# Swaps in an antibody Fv directed against HigA

A glutamate in a loop between helices marks one side of the site studied on the killer suppression protein HigA from Burkholderiales. Other acidic residues lie nearby, and the preceding helix presents two arginines among small alanines. The binder was an antibody Fv. All structures and binding outcomes described here came from prediction, and none was measured.

Target: MGLEVAFRSKELRSTCESPAKAKRELGEGAAAALRRYLADLEAAETVAELVEMGLDFENCGSKVGLIRFGLSEGRHLYCEVNHQHVPMSGEAVDWSKVSRLKVIHIGGDL

Starting Fv: VH: QVQLVQSGAEVKKPGASVKVSCKAFGYTFTKYLMHWVRQAPGQGLEWVGWIRIGLGKTNYAQKFQGRVTMTRDTSISTAYMELSRLRSDDTAVYYCARHSLKEPHEFIWGQGTMVTVSS VL: DIQMTQSPSSVSASVGDRVTIACRASESILNYLNWYQQRPGKAPQLLIYAASKLESGVPSRFSGSGSGTDFTLTINSLQPEDFATYYCQQGLLRDLTFGGGTKLEIK

Predicted starting complex, target first:
């Protein structure tokens, strides 16, 4: 049913689902950016579609399928592919087949 | 030419339901969001919700949760908004609006459908 | 949810006047603020997006400014076709939350 977002912990889910908590933890600008990314993820069908929507995300070279979205002031929303097997096209992730993500961290660099 | 054509005006009694249609022309129907926005006479614009046409996923404004259903028929490129348990303050012009995912400020609007709810 | 507050609700002005309309969001929407013009019986038309960027074909007498929570639409040297209702709308989220509108009337 389109792009699905899961959370590594209840704490991360609470930050994503509570604007007041996000504002307290991240500040107003980063909280607004987080809300926007989550709204765009909700509207998308696959991760490949996010590129078409003009969202920039970075591949994190430390793990296949780990990506991050810039919030503000050096903070990011980190997500990983949440499929049993990461869809691949050759050596690269096939983002057109990624319809499940998991939020694993919100904050500074991992 | 990209165009949205809505169904004609409706007059309904309180307690009834209304279903407004919005037929799309000139573009790939399944690749966009479709919003519904209403405007009561002399009042401002009020968002009702969106439908992601491809998969049919919906997101409704809290005020309309439980009363509104948005659907589509991709075989005839038509989106629908149904509002149930109508009351007089649902009297409004209802617009469909295509929202580009790629260019998030780009909208194409239908001509509007007047729905009048009166005893 | 984000609430959008416009002021004033109406303005009387003459051709050639400068008009300023304010919009406030209940929480930061960064620069994701759109302005629309609506003529009677017509669907809204986009004027300004991203707080300050003019939509293609919009006259340069329209300008927008602001960020965060406080935004302004300015119309320099009003023309007869500018008498309409103006709406702000937050573009941060995919919901379309509008301000209450400002009706610009000929004096």
């Amino acid at each position: 049913m389109g792009l699905e977002v899961a959370f590594r912990s209840k704490e991360l889910r609470s930050t994503c689902e509570s604007p007041a908590k996000a504002k307290r933890e991240l500040g107003e600008g980063a909280a607004a950016a987080l809300r926007r990314y989550l709204a765009d993820l909700e509207a998308a069908e696959t991760v490949a579609e996010l590129v078409e929507m003009g969202l920039d995300f970075e591949n994190c070279g430390s793990k296949v399928g780990l990506i991050r979205f810039g919030l503000s002031e050096g903070r990011h929303l980190y997500c990983e592919v949440n499929h049993q097997h990461v869809p691949m096209s050759g050596e690269a992730v096939d983002w057109s087949k990624v319809s499940r993500l998991k939020v694993i961290h919100i904050g500074g660099d991992l | 030419q990209v165009q949205l054509v809505q169904s004609g005006a409706e007059v309904k009694k309180p307690g009834a339901s209304v279903k407004v249609s919005c037929k799309a022309f000139g573009y790939t129907f399944t690749k966009y969001l479709m919003h519904w926005v209403r405007q009561a006479p002399g009042q401002g614009l009020e968002w009702v919700g969106w439908i992601r046409i491809g998969l049919g996923k919906t997101n409704y404004a809290q005020k309309f949760q439980g009363r509104v259903t948005m659907t589509r028929d991709t075989s005839i490129s038509t989106a629908y908004m149904e509002l149930s348990r109508l009351r007089s303050d649902d009297t409004a012009v209802y617009y469909c609006a295509r929202h580009s995912l790629k260019e998030p400020h780009e909208f194409i609007w239908g001509q509007g459908t007047m729905v009048t709810v009166s005893s | 949810d984000i609430q959008m507050t416009q002021s004033p609700s109406s303005v009387s002005a003459s051709v050639g006047d400068r008009v300023t309309i304010a919009c406030r969001a209940s929480e930061s929407i960064l620069n994701y603020l759109n302005w629309y013009q609506q003529r009677p019986g017509k669907a809204p038309q986009l004027l300004i997006y991203a707080a300050s960027k003019l939509e293609s074909g919009v006259p340069s007498r329209f300008s927008g400014s602001g960020s965060g929570t406080d935004f302004t639409l300015t119309i320099n040297s009003l023309q007869p076709e500018d008498f309409a209702t103006y709406y702000c709308q937050q573009g941060l989220l995919r919901d379309l939350t509008f301000g209450g509108g400002t009706k610009l009337e000929i004096k």

Numbering is sequential along each chain. Binder residues carry the prefix VH or VL, and unprefixed residues belong to HigA. Initially, CDR-H2 faced the loop glutamate, E45, while VL covered the arginines, R35 and R36. Each candidate was made from, and compared with, the best design so far, called the incumbent. Its swaps were carried forward only if it ranked higher.

## VH K57E+N59G+K102H

With VH K57E+N59G+K102H, binding was expected to decrease sharply, and no reliable pose emerged. VH K57 had hydrogen-bonded to the E42 backbone, while the other two residues only grazed HigA. A glutamate beside E42 may have been repelled, though its effect was not isolated.

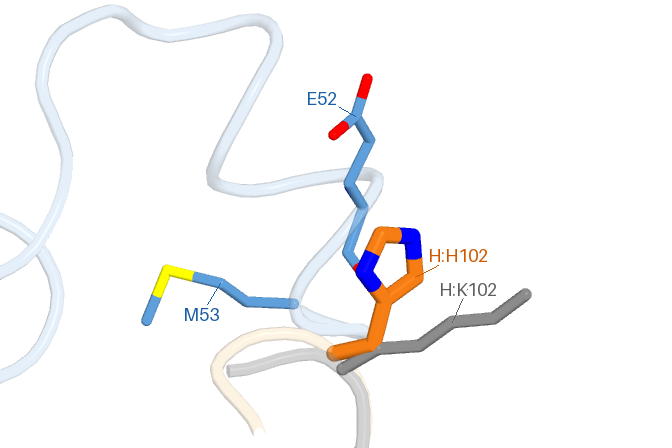
VH K102H near target E52 and M53, with the old side chain gray, the new one orange and target residues blue. Only one of the repeated predictions is pictured each time, with dashes for its possible hydrogen bonds; only those that persist from model to model count as bonds in the text.

## VH G54S + VL L92Y+L93V

Edited by VH G54S + VL L92Y+L93V, the Fv was predicted to bind far less strongly. VL L92 had rested against A32 and R36, and VL L93 against R35 and A39. Reshaping both may have spoiled the fit to the helix, but the candidate could not be placed with confidence.

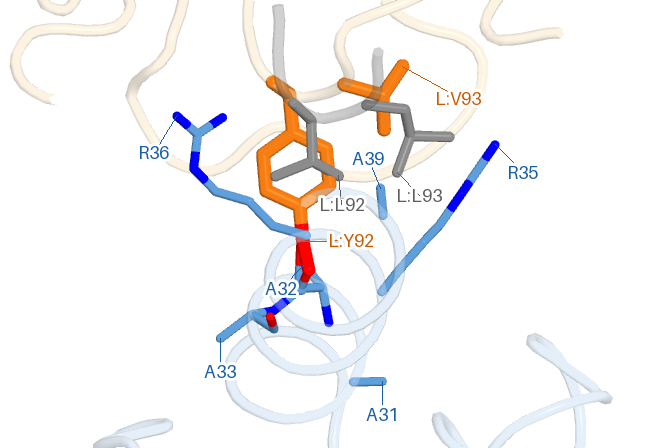
VL L92Y+L93V beside target A32, R35, R36 and A39.

## VH R52W+L55W + VL L92N

The computed result for VH R52W+L55W + VL L92N was weaker binding. In a shifted pose, VH W52 lay against A43 and M53, VH W55 against A44, E45 and E49, and VL N92 hydrogen-bonded to A32 and R36. These contacts apparently did not make up for losing the VH R52 salt bridges to E45 and E49, or for bringing VL R94 near the similarly charged R36.

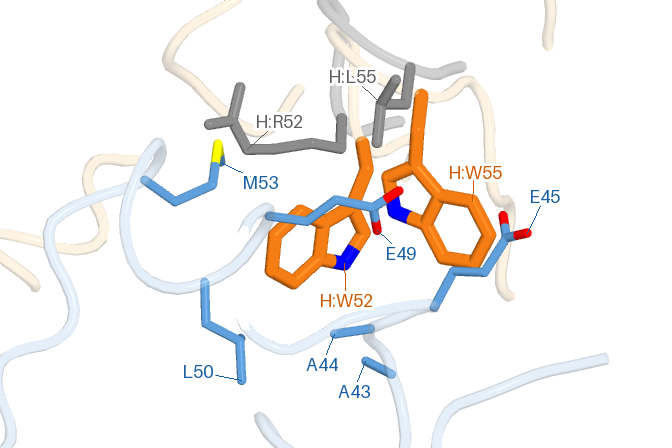
VH R52W+L55W near target A43, E45, E49 and M53, with the old binder laid onto the new pose.

## VH R52G + VL E27N+L92G

VH R52G + VL E27N+L92G made a far worse predicted binder, without a dependable pose. The swaps removed the side chains that paired with E45, E49 and R35, along with the leucine covering A32 and R36. Both sides of the interface probably lost support at once.

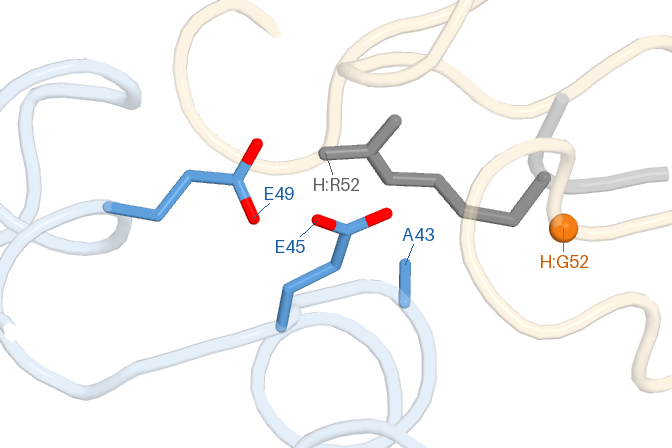
VH R52G near target A43, E45 and E49, with the variant laid onto the earlier pose.

## VH R52K+K57H

Introducing VH R52K+K57H improved predicted binding, and this candidate became the incumbent. VH K52 preserved the salt bridges to E45 and E49. VH H57 kept the hydrogen bond to the E42 backbone, added one to the A43 backbone and leaned on G2. Elsewhere, the VH G54 backbone bonded to E45 and VH L101 reached E49. The pair seemingly refined the fit while keeping a positive charge by the glutamates.

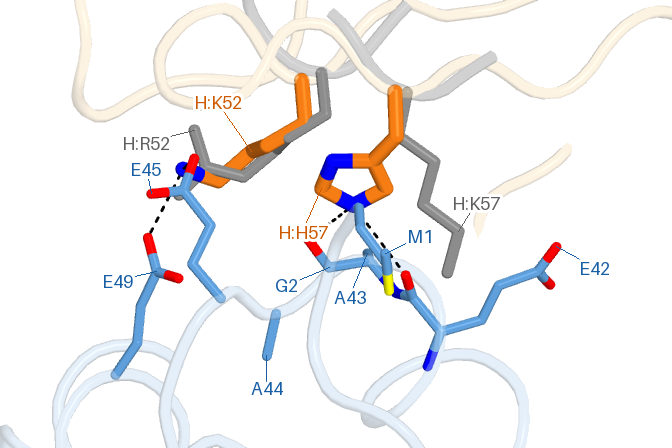
VH R52K+K57H among target G2, E42, A43, E45 and E49.

## VH L55R

With VH L55R, binding was expected to fall far below the incumbent's. Arginine retained the leucine's contacts with E45 and added a salt bridge, but the hydrogen bonds from VH G54 to E45 and VH H57 to A43 disappeared. The added charge pair may have come at the expense of its neighbours.

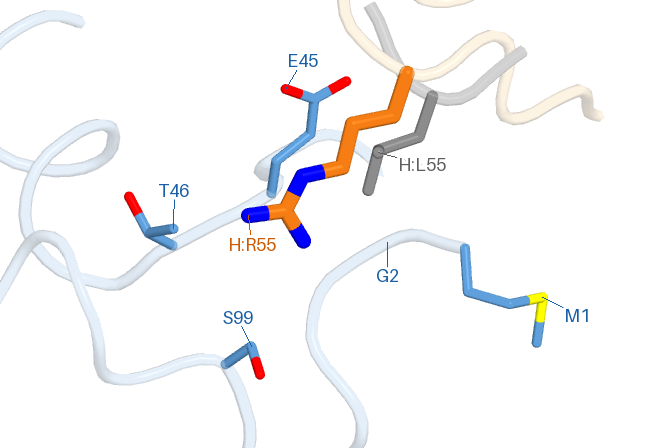
VH L55R beside target M1, G2 and E45.

## VL R94Y

Carrying VL R94Y, the Fv was predicted to bind more strongly, and it replaced the incumbent. The arginine had formed a salt bridge with D40. Tyrosine instead hydrogen-bonded to R36 and D40 and nestled against R36, A39, D40 and A43. A neutral ring with a hydroxyl plausibly suited a patch that mixes opposite charges with exposed alanines.

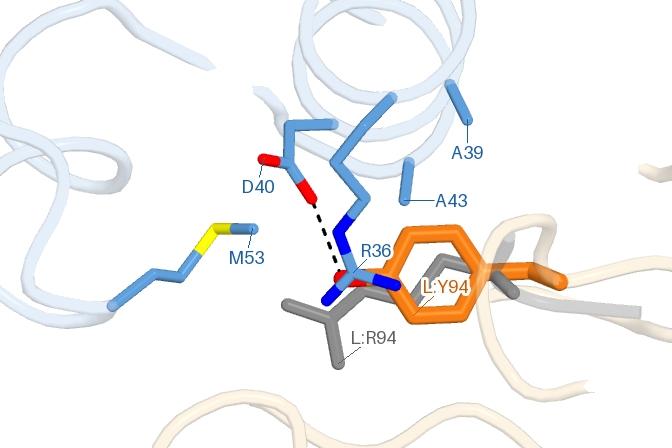
VL R94Y against target R36, A39, D40 and A43.

## VL Y32E

For VL Y32E, computed binding was essentially unaltered, so the tyrosine stayed. Its ring had lain against R36, which the glutamate scarcely reached, while VH H57 gained a bond to the A43 backbone. Merely placing an opposite charge near R36 seemed to offer little.

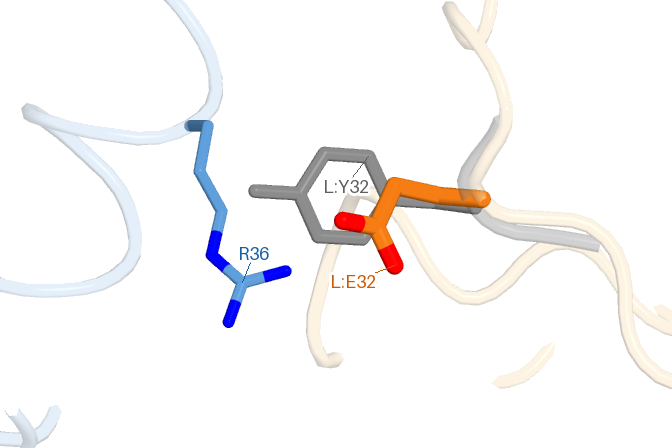
VL Y32E beside target R36.

## VH G54L+H57R

VH G54L+H57R brought no appreciable change in predicted binding. VH L54 found no stable contact, whereas VH R57 added a salt bridge to E45 and hydrogen bonds to the A43 and A44 backbones. These gains may have been offset as VH W50 left E42 and VH L55 lost its backbone bond to E45.

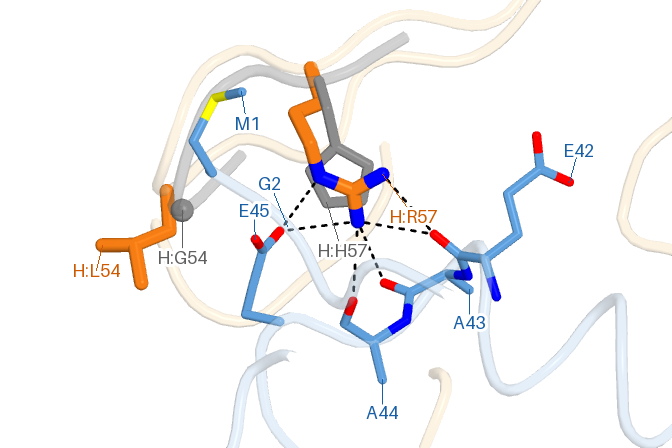
VH G54L+H57R near target E42, A43, A44 and E45.

## VH K31T + VL L92F

Introducing VH K31T + VL L92F produced no real shift in modelled binding. VH T31 met E49, where the lysine had only brushed E52. VL F92 kept the leucine's contacts and added R35, although contacts made by VH W50, VL I2 and VL S28 lapsed. A larger hydrophobic residue thus appeared tolerable at VL 92.

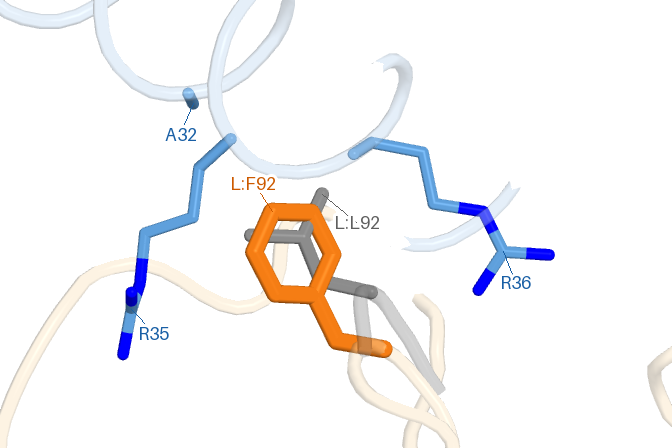
VL L92F against target A32, R35 and R36.

## VH G54R+H57L+L101V

With VH G54R+H57L+L101V, binding was expected to decrease greatly. VH R54 gained a salt bridge to E45 as VH K52 lost its own. VH L57 could not supply the histidine's hydrogen bond to the E42 backbone, and the shorter VH V101 held M53 but missed A43. Any of these losses could have contributed.

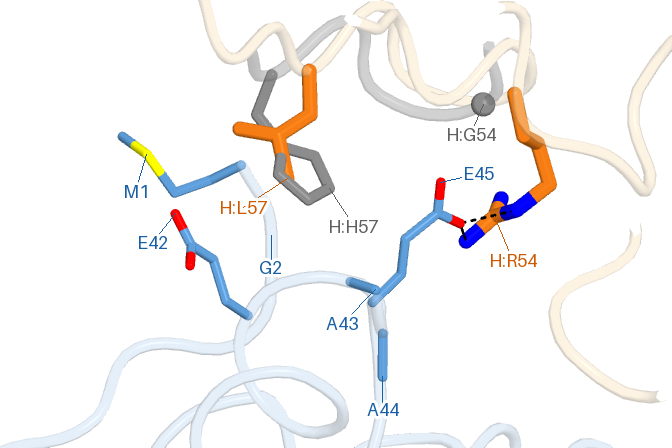
VH G54R+H57L near target G2, E42 and E45.

## VL L92D

Edited by VL L92D, the Fv was predicted to bind much less strongly. Aspartate formed salt bridges with R35 and R36 but surrendered the leucine's contact with A32 and its backbone bond to R36. VL Y94 also lost its hydrogen bond to R36. Nonpolar cover and loop geometry probably mattered more here than complementary charge.

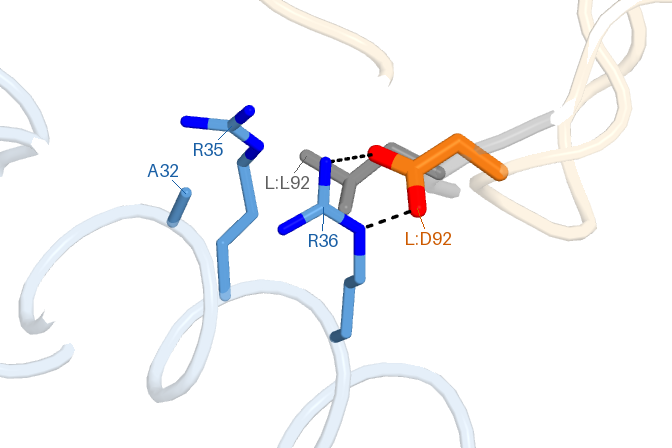
VL L92D beside target A32, R35 and R36.

## VH L55F + VL L93E

VH L55F + VL L93E made a worse predicted binder. VH F55 extended onto M1 and G2, and VL E93 added a salt bridge to the R35 contact that leucine had made. However, VH K52 lost its bridge to E45 and VH K102 withdrew from E52. The contacts did not show which swap was responsible.

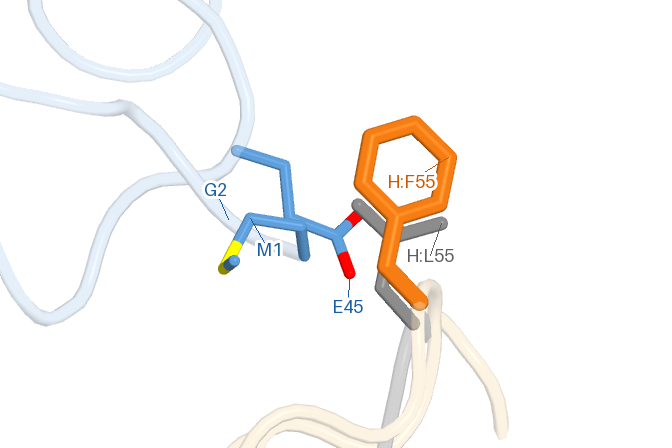
VH L55F near target M1, G2 and E45.

## VH L101I

Computed binding for VH L101I was weaker. Leucine had spanned A43 and M53, whereas isoleucine, like valine earlier, touched only M53. Since leucine and isoleucine are isomers, shape was the likely cause, with branching next to the backbone leaving A43 uncovered.

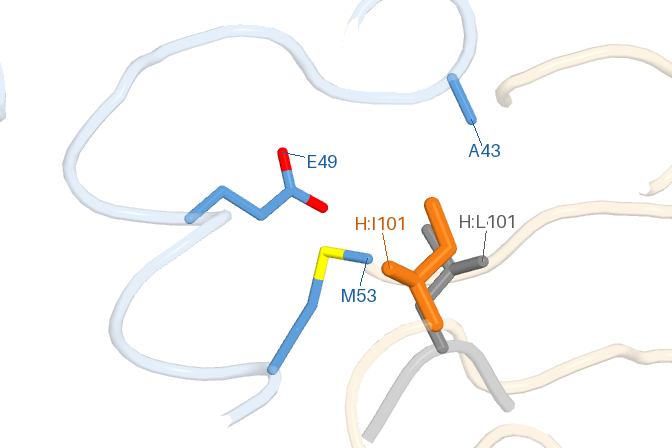
VH L101I among target A43, E49 and M53.

## VH L55R+H57K + VL L93D

Introducing VH L55R+H57K + VL L93D gave a steep decline in predicted binding. VH R55 added a salt bridge to E45 and a bond to the M1 backbone. VH K57 still bonded to E42 but lacked the histidine's contact with G2, and VL D93 exchanged packing against R35 for a salt bridge. The new charge pairs may have been poor compensation for the lost packing.

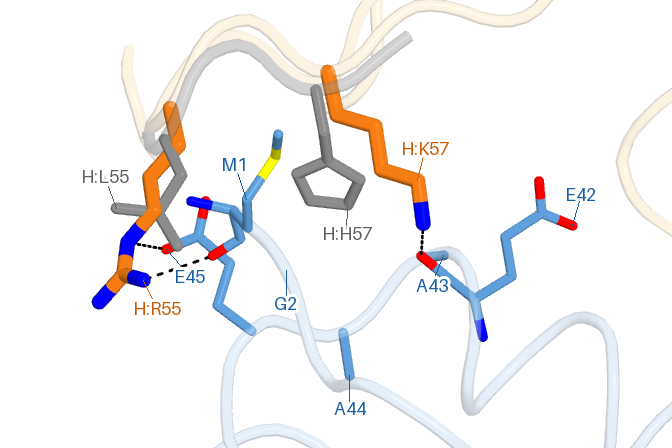
VH L55R+H57K near target M1, G2, E42 and E45.

## VH L55R in the presence of VL Y94

With VH L55R placed in the incumbent carrying VL Y94, binding was expected to stay about level. Arginine again added a bridge to E45 and now also touched M1, while VH H57 gained the A43 bond that this swap had previously cost. Its effect apparently depended on the surrounding interface.

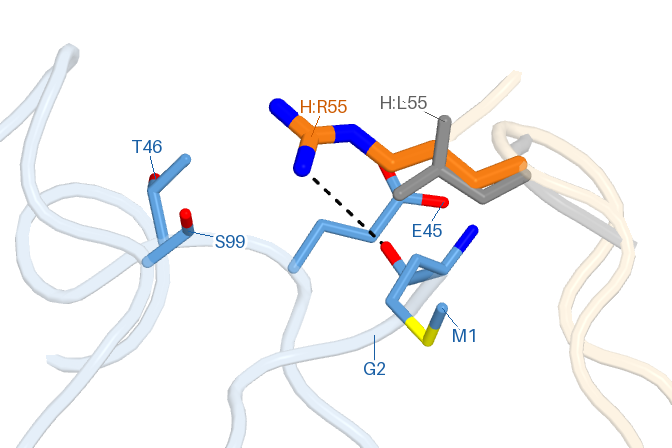
VH L55R beside target M1, E45 and T46.

## VH G54H+L55R+N59K

Edited by VH G54H+L55R+N59K, the Fv was predicted to bind more strongly and became the incumbent. VH H54 pressed against and hydrogen-bonded to E45, which glycine had hardly reached, and VH R55 took over the E45 salt bridge from VH K52. VH K59 replaced the asparagine's hydrogen bond to E42 with packing and a salt bridge, although VL D95 now lay near that same acid. Since VH L55R alone had not helped, the gain probably required one or both of its partners.

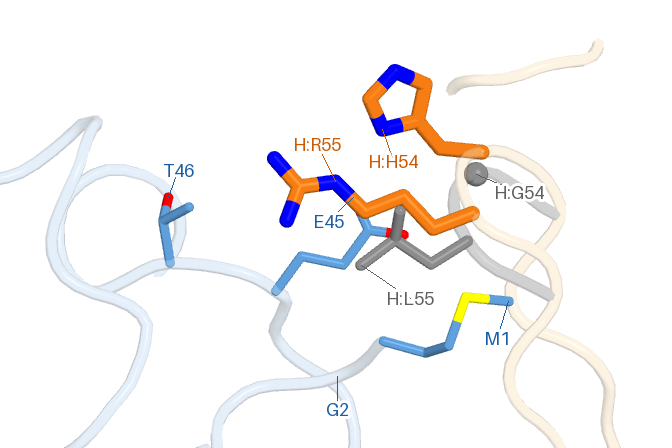
VH G54H+L55R around target E45, with M1, G2 and T46.

## The resulting design and the preferences of HigA

The best design overall combined VH R52K+G54H+L55R+K57H+N59K with VL R94Y. Its interface was confidently modelled, and its predicted binding far exceeded that of the starting Fv.

Final Fv: VH: QVQLVQSGAEVKKPGASVKVSCKAFGYTFTKYLMHWVRQAPGQGLEWVGWIKIHRGHTKYAQKFQGRVTMTRDTSISTAYMELSRLRSDDTAVYYCARHSLKEPHEFIWGQGTMVTVSS VL: DIQMTQSPSSVSASVGDRVTIACRASESILNYLNWYQQRPGKAPQLLIYAASKLESGVPSRFSGSGSGTDFTLTINSLQPEDFATYYCQQGLLYDLTFGGGTKLEIK

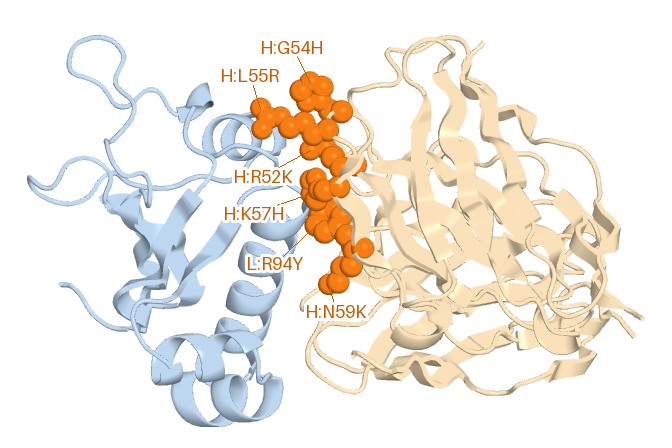
The whole final complex, with HigA pale blue, the Fv pale orange and side chains differing from the start as orange spheres.

On the acidic side of HigA, the predictions favored positive charges and hydrogen-bonding side chains in CDR-H2: VH K52 for E49, VH H54 and VH R55 for E45, VH K59 for E42, and VH H57 for the E42 backbone. These arrived in groups, so their individual worth remained uncertain. Along the helices, the predictions favored close packing, with leucine at VH 101 across A43 and M53, leucine or perhaps phenylalanine at VL 92 over A32 and R36, and tyrosine at VL 94 linking R36 and D40. VH W50 against E42 and A43, and VL E27 and VL L93 against R35, were retained from the start.

The predictions argued against aspartate at VL 92 and β-branching at VH 101. Less certainly, because other swaps accompanied them, they also disfavored acids at VL 93, an uncharged VH 52, and an acidic or nonpolar VH 57. An added salt bridge was no guarantee of better predicted binding, particularly when it displaced existing packing or hydrogen bonds.